# Antibody contacts on a GIY-YIG domain-containing protein

An exposed tyrosine on a helix sits at the center of this site on a GIY-YIG domain-containing protein. The starting antibody Fv surrounds it with loops from both variable domains.

Target sequence: MFQELEKYKSSNYFTFTKDESLEEKCNAPEGASGVYLVYSVENSTKELVMVGSSGTIQNNGDLKTKNGGLYDKIVNGQQFVKSARKYTWPTQMEKENIDALEVVWYETFNTESKGIPTSVEGYVLQEFFAENNRLPRWNVAF

Starting Fv: VH: EVQLVESGGGLIQPGGSLRLSCAASGFTVGYYDMSWVRQAPGKGLEWVSVIDVRGNTDYADSVKGRFTISRDNSKNTLYLQMSSLRAEDTAVYYCARIRATALAYWGQGTMVTVSS VL: DIQMTQSPFTLSASVGDRVTITCRASQSIENLLNWYQQKPGKAPKLLIYAADLLQSGVPSRFSGSESGTDFTLTISSLQPEDFATYYCQQFFGTPWTFGQGTKVEIK

This is the structural model for those sequences.
């Protein structure tokens, strides 16, 4: 668990199996900027496999939001191949024999909090790297 | 269990209009990307149209401006509204549900014949 | 548009034979290639997606592979129920295009 994320009040999680609709299951807000953590559930073992973010800060301090925010990034962001996660996550889960994913998201930048999404993503990846001497296995680079 | 049942096919004259229906069961049609694919008699498969969960659509060039894909979530039904029909639109029309990177579930099809 | 070229158009084989059908994409499509089986008067049935993953309920005698833009469907030991037409299809971009089909005839 990443203790520094507990300060972000707007957060939730959802689970996803390869036969479900990612569009239906994803409960991340369309207008939210922040981070998401993806855990695989394999034979009752839970492993962090990916960290991502949505939203970038402009040099004038304004937040540039991706279309649809965290929801759109999770559902429609491309991964593994040039195709959206709504398609590629079920495929990858089949390849790796993953029973389910648990996705935990945090809105890190709003009127209450000024956690720059890419900085918070970096914090989570840094903590993972300190413990494991690698990135999560679905993070190709940072 | 996922089931798709097409209806509304038949004989129509060139220039006519027809609406195909695809009744879905075992899932909520509004939560999945859905597609129409057709097959002219004795010919191969041709993709026709797709609608995503947010209602964005795309069409094969051969049908753009003449066909409209839509759905009614209250009836759990996908539609294909066809207008300005031509002889080359003669085909069996299948509806399909996308899963992963494929057209994973197919109905049995409904025949549309466009003939004078 | 991405063209999918299948070969052969028709093949004849005996029960128990190893059957290979090929499909070539006109450009890179990564692994976004599907195989479908269609029997006369029936809807297509998904066999293989993402080039080499079996759809649920498909017998293990079916397999897929890829090399660059060349994709192969293999039936390791042909059964009487495998008499059908087989289509490849790219899922890389719309319009999603199919190969012209390969009809497998049992001798």
């Amino acid at each position: 668990m990443f203790q520094e994320l507990e300060k972000y009040k707007s957060s939730n999680y959802f689970t996803f199996t390869k036969d479900e609709s990612l569009e239906e299951k994803c409960n991340a807000p369309e207008g939210a900027s922040g981070v998401y953590l993806v855990y695989s559930v394999e034979n009752s073992t839970k492993e962090l496999v990916m960290v991502g973010s949505s939203g970038t800060i402009q040099n004038n301090g304004d937040l540039k939001t991706k279309n649809g925010g965290l929801y759109d990034k999770i559902v429609n962001g491309q991964q593994f191949v040039k195709s959206a996660r709504k398609y590629t996550w079920p495929t990858q889960m089949e390849k790796e024999n993953i029973d389910a994913l648990e996705v935990v998201w945090y809105e890190t930048f709003n009127t209450e909090s000024k956690g720059i999404p890419t900085s918070v993503e970096g914090y989570v990846l840094q903590e993972f790297f300190a413990e494991n001497n690698r990135l999560p296995r679905w993070n190709v680079a940072f | 269990e996922v089931q798709l049942v097409e209806s509304g096919g038949g004989l129509i004259q060139p220039g006519g209009s027809l609406r195909l229906s695809c009744a879905a069961s075992g899932f909520t049609v509004g939560y999945y990307d859905m597609s129409w694919v057709r097959q002219a008699p004795g010919k191969g498969l041709e993709w026709v149209s797709v609608i995503d969960v947010r209602g964005n659509t795309d069409y094969a060039d051969s049908v753009k401006g003449r066909f409209t894909i839509s759905r009614d979530n209250s009836k759990n039904t996908l539609y294909l509204q066809m207008s300005s029909l031509r002889a080359e639109d003669t085909a069996v029309y299948y509806c399909a549900r996308i899963r992963a990177t494929a057209l994973a579930y197919w109905g049995q099809g409904t025949m549309v014949t466009v003939s004078s | 548009d991405i063209q999918m070229t299948q070969s052969p158009f028709t093949l004849s084989a005996s029960v128990g034979d190893r059957v290979t059908i090929t499909c070539r994409a006109s450009q890179s499509i990564e692994n976004l290639l599907n195989w479908y089986q269609q029997k006369p008067g029936k809807a297509p049935k998904l066999l293989i997606y993402a080039a080499d993953l079996l759809q649920s309920g498909v017998p293990s005698r079916f397999s897929g592979s890829e090399s660059g833009t060349d994709f192969t469907l293999t039936i390791s030991s042909l059964q009487p129920e495998d008499f059908a037409t087989y289509y490849c299809q790219q899922f890389f971009g719309t319009p999603w295009t199919f190969g012209q089909g390969t009809k497998v005839e049992i001798k």

Structures and binding outcomes are all computed, judged from how favorable a predicted interface looks rather than from measurement. H: and L: mark the antibody's heavy and light chains, numbered sequentially, and unprefixed residues, such as the central Y87, belong to the target. Each round is compared with the parent sequence, the best design up to that point.

## Around K86 and Y87

Round 1 makes H:D52E in CDR-H2, where the aspartate only grazes K86. The substitution is predicted to stabilize the complex and enters the parent sequence. The glutamate forms a salt bridge with K86, probably because its extra methylene brings the same charge within reach.

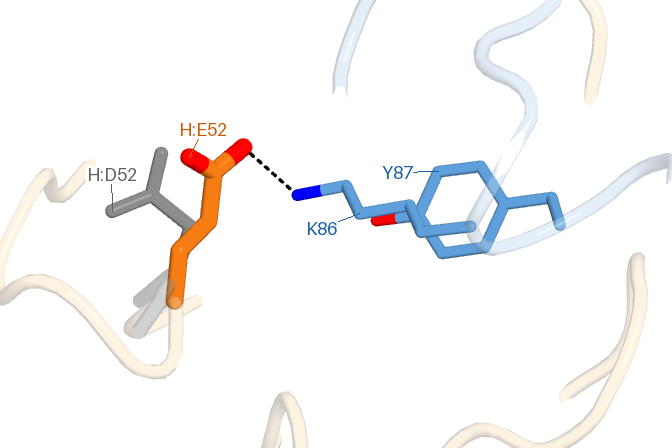
H:D52E beside K86 and Y87, with the old side chain in gray, the new one in orange and target residues in blue. Each close-up shows one of several predicted models, with close polar atoms joined by dashes; only those that persist from model to model count as bonds in the text.

Round 2 tries H:D33T in CDR-H1. The aspartate forms a salt bridge with K86 and both hydrogen-bonds to and rests against Y87, but lies near the like-charged E23. A more stable complex is predicted, so the threonine is kept. It preserves the Y87 contacts, and H:E52 gains a hydrogen bond to that tyrosine. With H:E52 already pairing with K86, giving up this salt bridge is probably a small price for relieving the repulsion from E23.

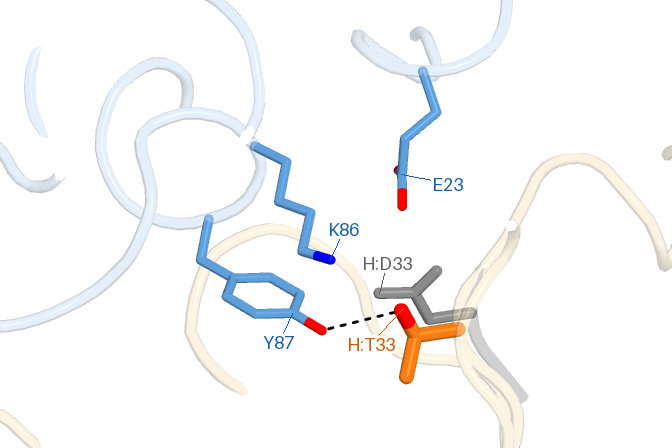
H:D33T with E23, K86 and Y87.

In round 3, L:F91Y adds a hydroxyl to a CDR-L3 ring that lies against Y87. This is predicted to destabilize the complex severely and is discarded. The variant cannot be placed reliably on the target, so its contacts offer no explanation. One possibility is that the hydroxyl finds neither room nor a partner.

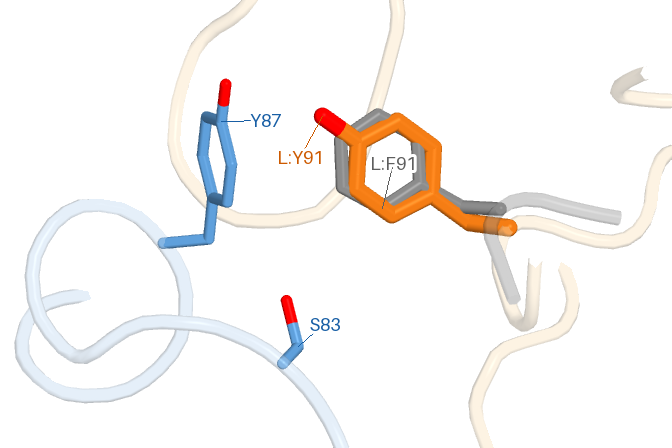
L:F91Y with S83 and Y87.

Round 4 applies H:E52D, shortening the side chain that engages K86 and Y87. The prediction is a large destabilization, and the glutamate stays. Aspartate again scarcely reaches K86, while H:R54 trades its hydrogen bond to Y71 for a salt bridge with D72. With threonine now at H:33, neither position pairs with K86, which may explain the size of the loss.

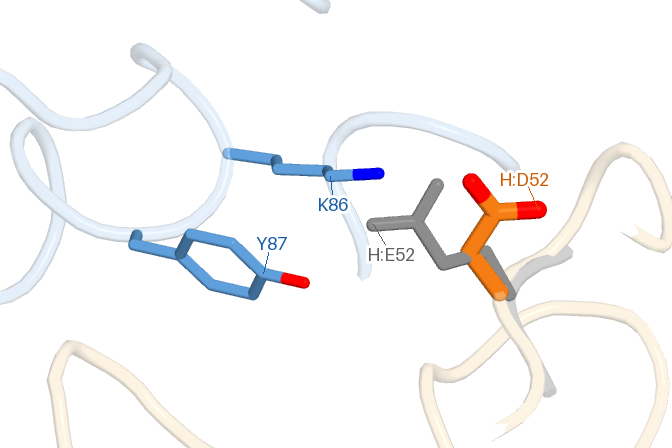
H:E52D with K86 and Y87.

## Facing E23 and D19

Round 5 makes H:V53A, at a CDR-H2 valine that leans on E23. Alanine is predicted to stabilize the complex and is carried forward. It still touches E23, so the contacts do not show why. A smaller side chain may crowd the glutamate less and leave its charge better hydrated.

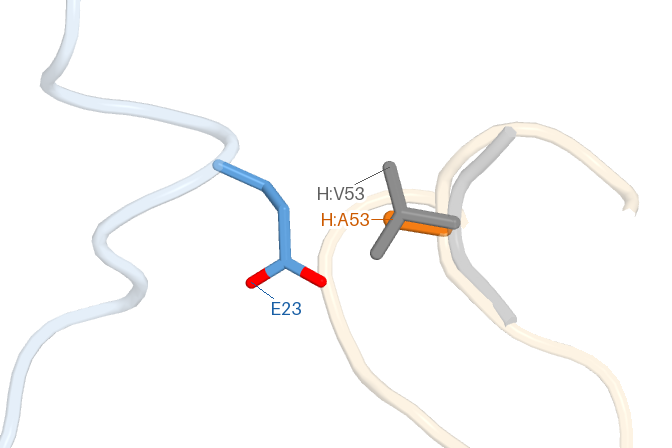
H:V53A next to E23.

Round 6 tests H:R99W in CDR-H3, where arginine forms a salt bridge with D19 and a hydrogen bond to the K18 backbone. Predicted stability is about the same, and the parent sequence stands. Tryptophan keeps the bond to K18 and exchanges the salt bridge for packing against P90, apparently an even trade.

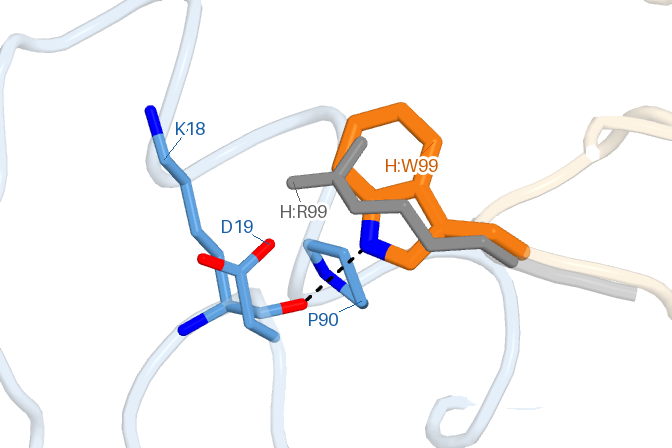
H:R99W with K18, D19 and P90.

## The rim of the site

Round 7 introduces L:E30Y in CDR-L1. The glutamate lies along V81 and K82 and hydrogen-bonds to the K82 backbone. The substitution is predicted to destabilize the complex and is dropped. Tyrosine touches both residues but loses the hydrogen bond, for which a larger ring seems to be no replacement.

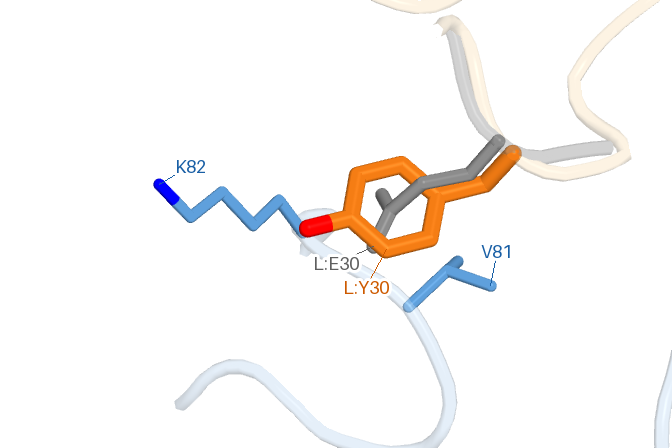
L:E30Y with V81 and K82.

In round 8, H:Y32H changes a CDR-H1 ring resting on S21. The complex is predicted to be about as stable as before, and tyrosine remains. Histidine makes the same contact, suggesting that either ring can cover this small residue.

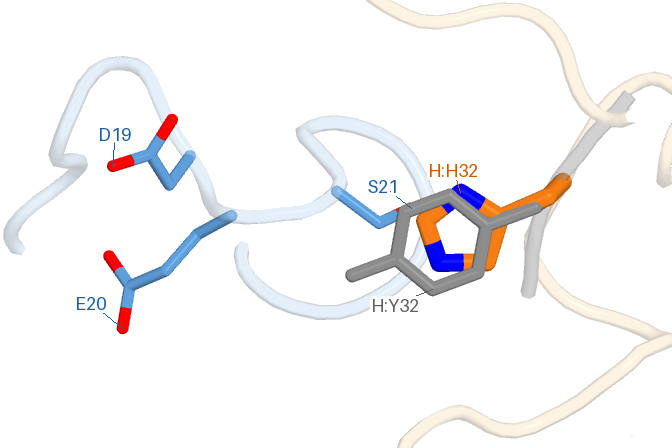
H:Y32H with D19, E20 and S21.

Round 9 makes L:L53I in CDR-L2, where leucine contacts E94 and K95. No appreciable change in stability is predicted, so leucine is retained. Isoleucine touches only K95, which implies that packing on E94 from here contributes little.

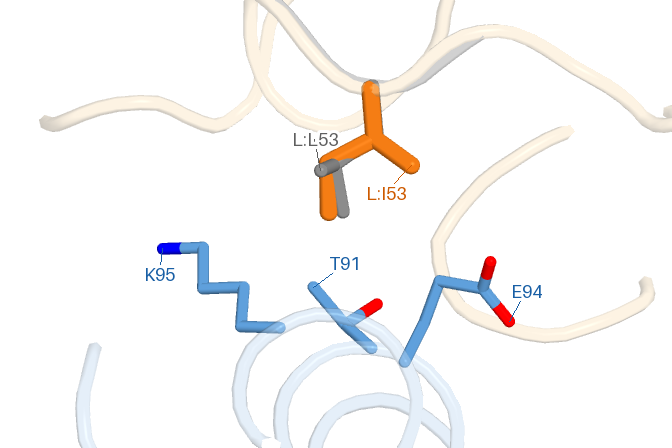
L:L53I with T91, E94 and K95.

Round 10 tries L:E30M, replacing the glutamate that contacts V81 and bonds to the K82 backbone. Methionine is predicted to destabilize the complex and is not adopted. Like tyrosine, it keeps the packing and loses the hydrogen bond. The shared result from such different shapes points to that bond, or to the negative charge near K82, as the useful feature.

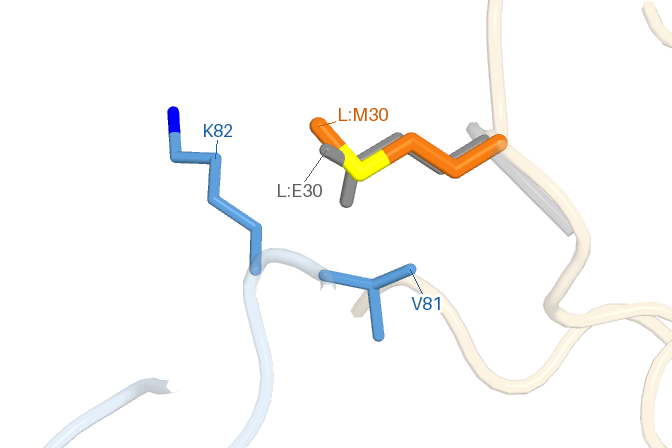
L:E30M with V81 and K82.

## Around E23 and E24

Round 11 places H:A53R at the alanine touching E23. A much less stable complex is predicted, and alanine stays. Arginine packs against E23 and adds a hydrogen bond to Y71, but forms no salt bridge with the glutamate. Its bulk, or its charge beside H:R54, may be the cost. Taken with the valine result, this suggests that the position suits a small residue.

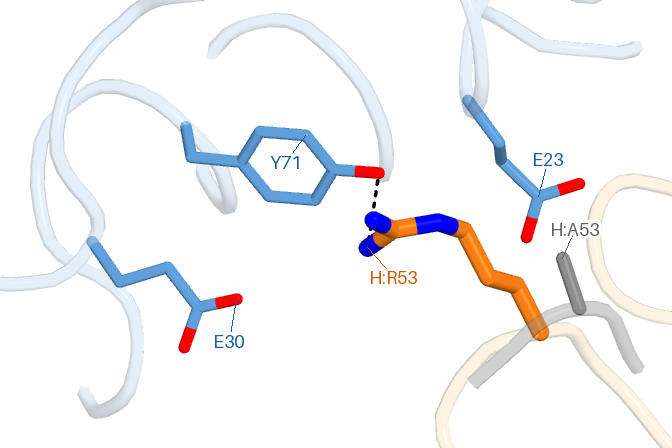
H:A53R with E23, E30 and Y71.

Round 12 makes H:Y31T in CDR-H1. The tyrosine lies against E24, and its backbone hydrogen-bonds to S21. Predicted stability hardly moves, leaving the parent sequence as it is. Threonine keeps both interactions, and H:Y32 picks up a hydrogen bond to the D19 backbone. The ring appears dispensable, plausibly because the bond to S21 comes from the main chain.

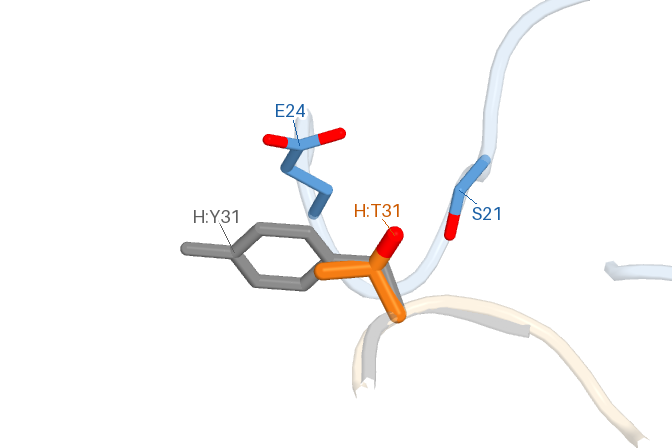
H:Y31T with S21 and E24.

## Along the helix from P90 to E94

Round 13 tests L:L53F at the leucine touching E94 and K95. The predicted effect is neutral, and leucine again remains. Phenylalanine extends the contact to T91 without evident benefit. Since leucine, isoleucine and phenylalanine fare alike, this position probably tolerates a range of hydrophobic shapes.

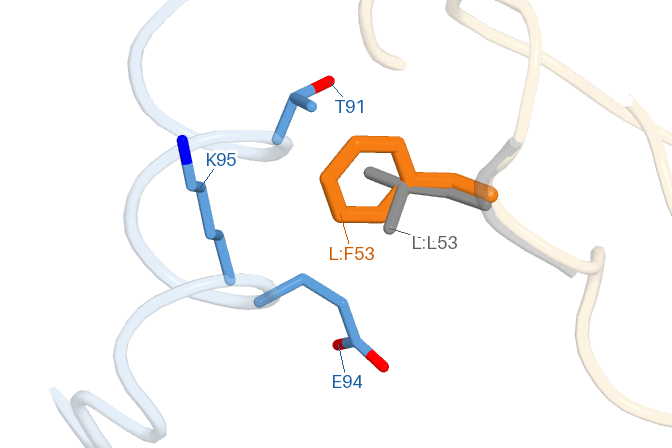
L:L53F with T91, E94 and K95.

Round 14 makes H:A100F in CDR-H3, where alanine only brushes Y87, P90 and T91. This is predicted to stabilize the complex and joins the parent sequence. The ring packs against K18, P90, T91 and E94, and H:Y32 gains a hydrogen bond to the D19 backbone. Meanwhile, H:E52 loses its hydrogen bond to Y87, and H:R99 its bond to the K18 backbone. Filling the space between the K18 loop and the helix likely outweighs those losses.

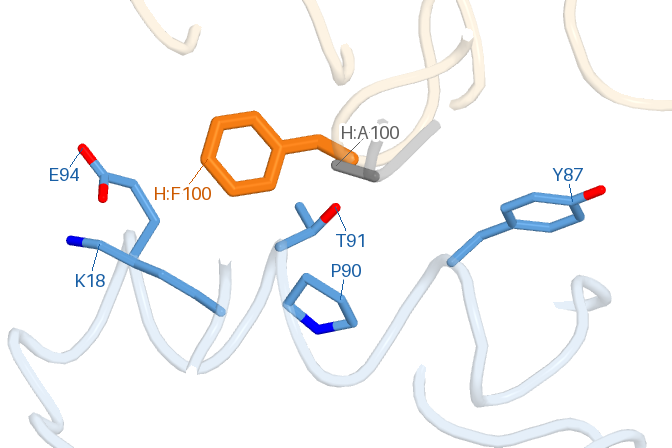
H:A100F with K18, Y87, P90, T91 and E94.

## What the target asks of a binder

The best design combines H:D33T/H:D52E/H:V53A/H:A100F. It is predicted to form a far more stable complex than the starting Fv, with a confidently modelled interface.

Final Fv: VH: EVQLVESGGGLIQPGGSLRLSCAASGFTVGYYTMSWVRQAPGKGLEWVSVIEARGNTDYADSVKGRFTISRDNSKNTLYLQMSSLRAEDTAVYYCARIRFTALAYWGQGTMVTVSS VL: DIQMTQSPFTLSASVGDRVTITCRASQSIENLLNWYQQKPGKAPKLLIYAADLLQSGVPSRFSGSESGTDFTLTISSLQPEDFATYYCQQFFGTPWTFGQGTKVEIK

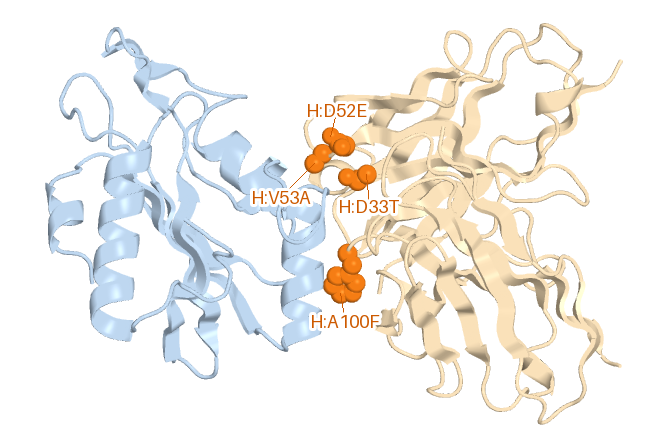
The whole final complex, with the target in pale blue, the Fv in pale orange and side chains that differ from the start as orange spheres.

The predictions favor enclosing Y87 with H:T33, H:I98, H:T101 and L:F91, with a neutral hydrogen-bonding residue at H:33 because E23 is close. They favor a glutamate at H:52, long enough to reach K86, a small residue at H:53, an aromatic ring at H:100 against P90 and its neighbors, and a glutamate at L:30 bonding to the K82 backbone. In the final model H:R54 also engages the target's E30 and Y71, although no round varies it.

H:31, H:32, H:99 and L:53 accept the alternatives tried with little predicted change. The choices to avoid, on these predictions, are tyrosine at L:91, arginine at H:53, tyrosine or methionine at L:30, and aspartate at H:52, especially when H:33 no longer pairs with K86.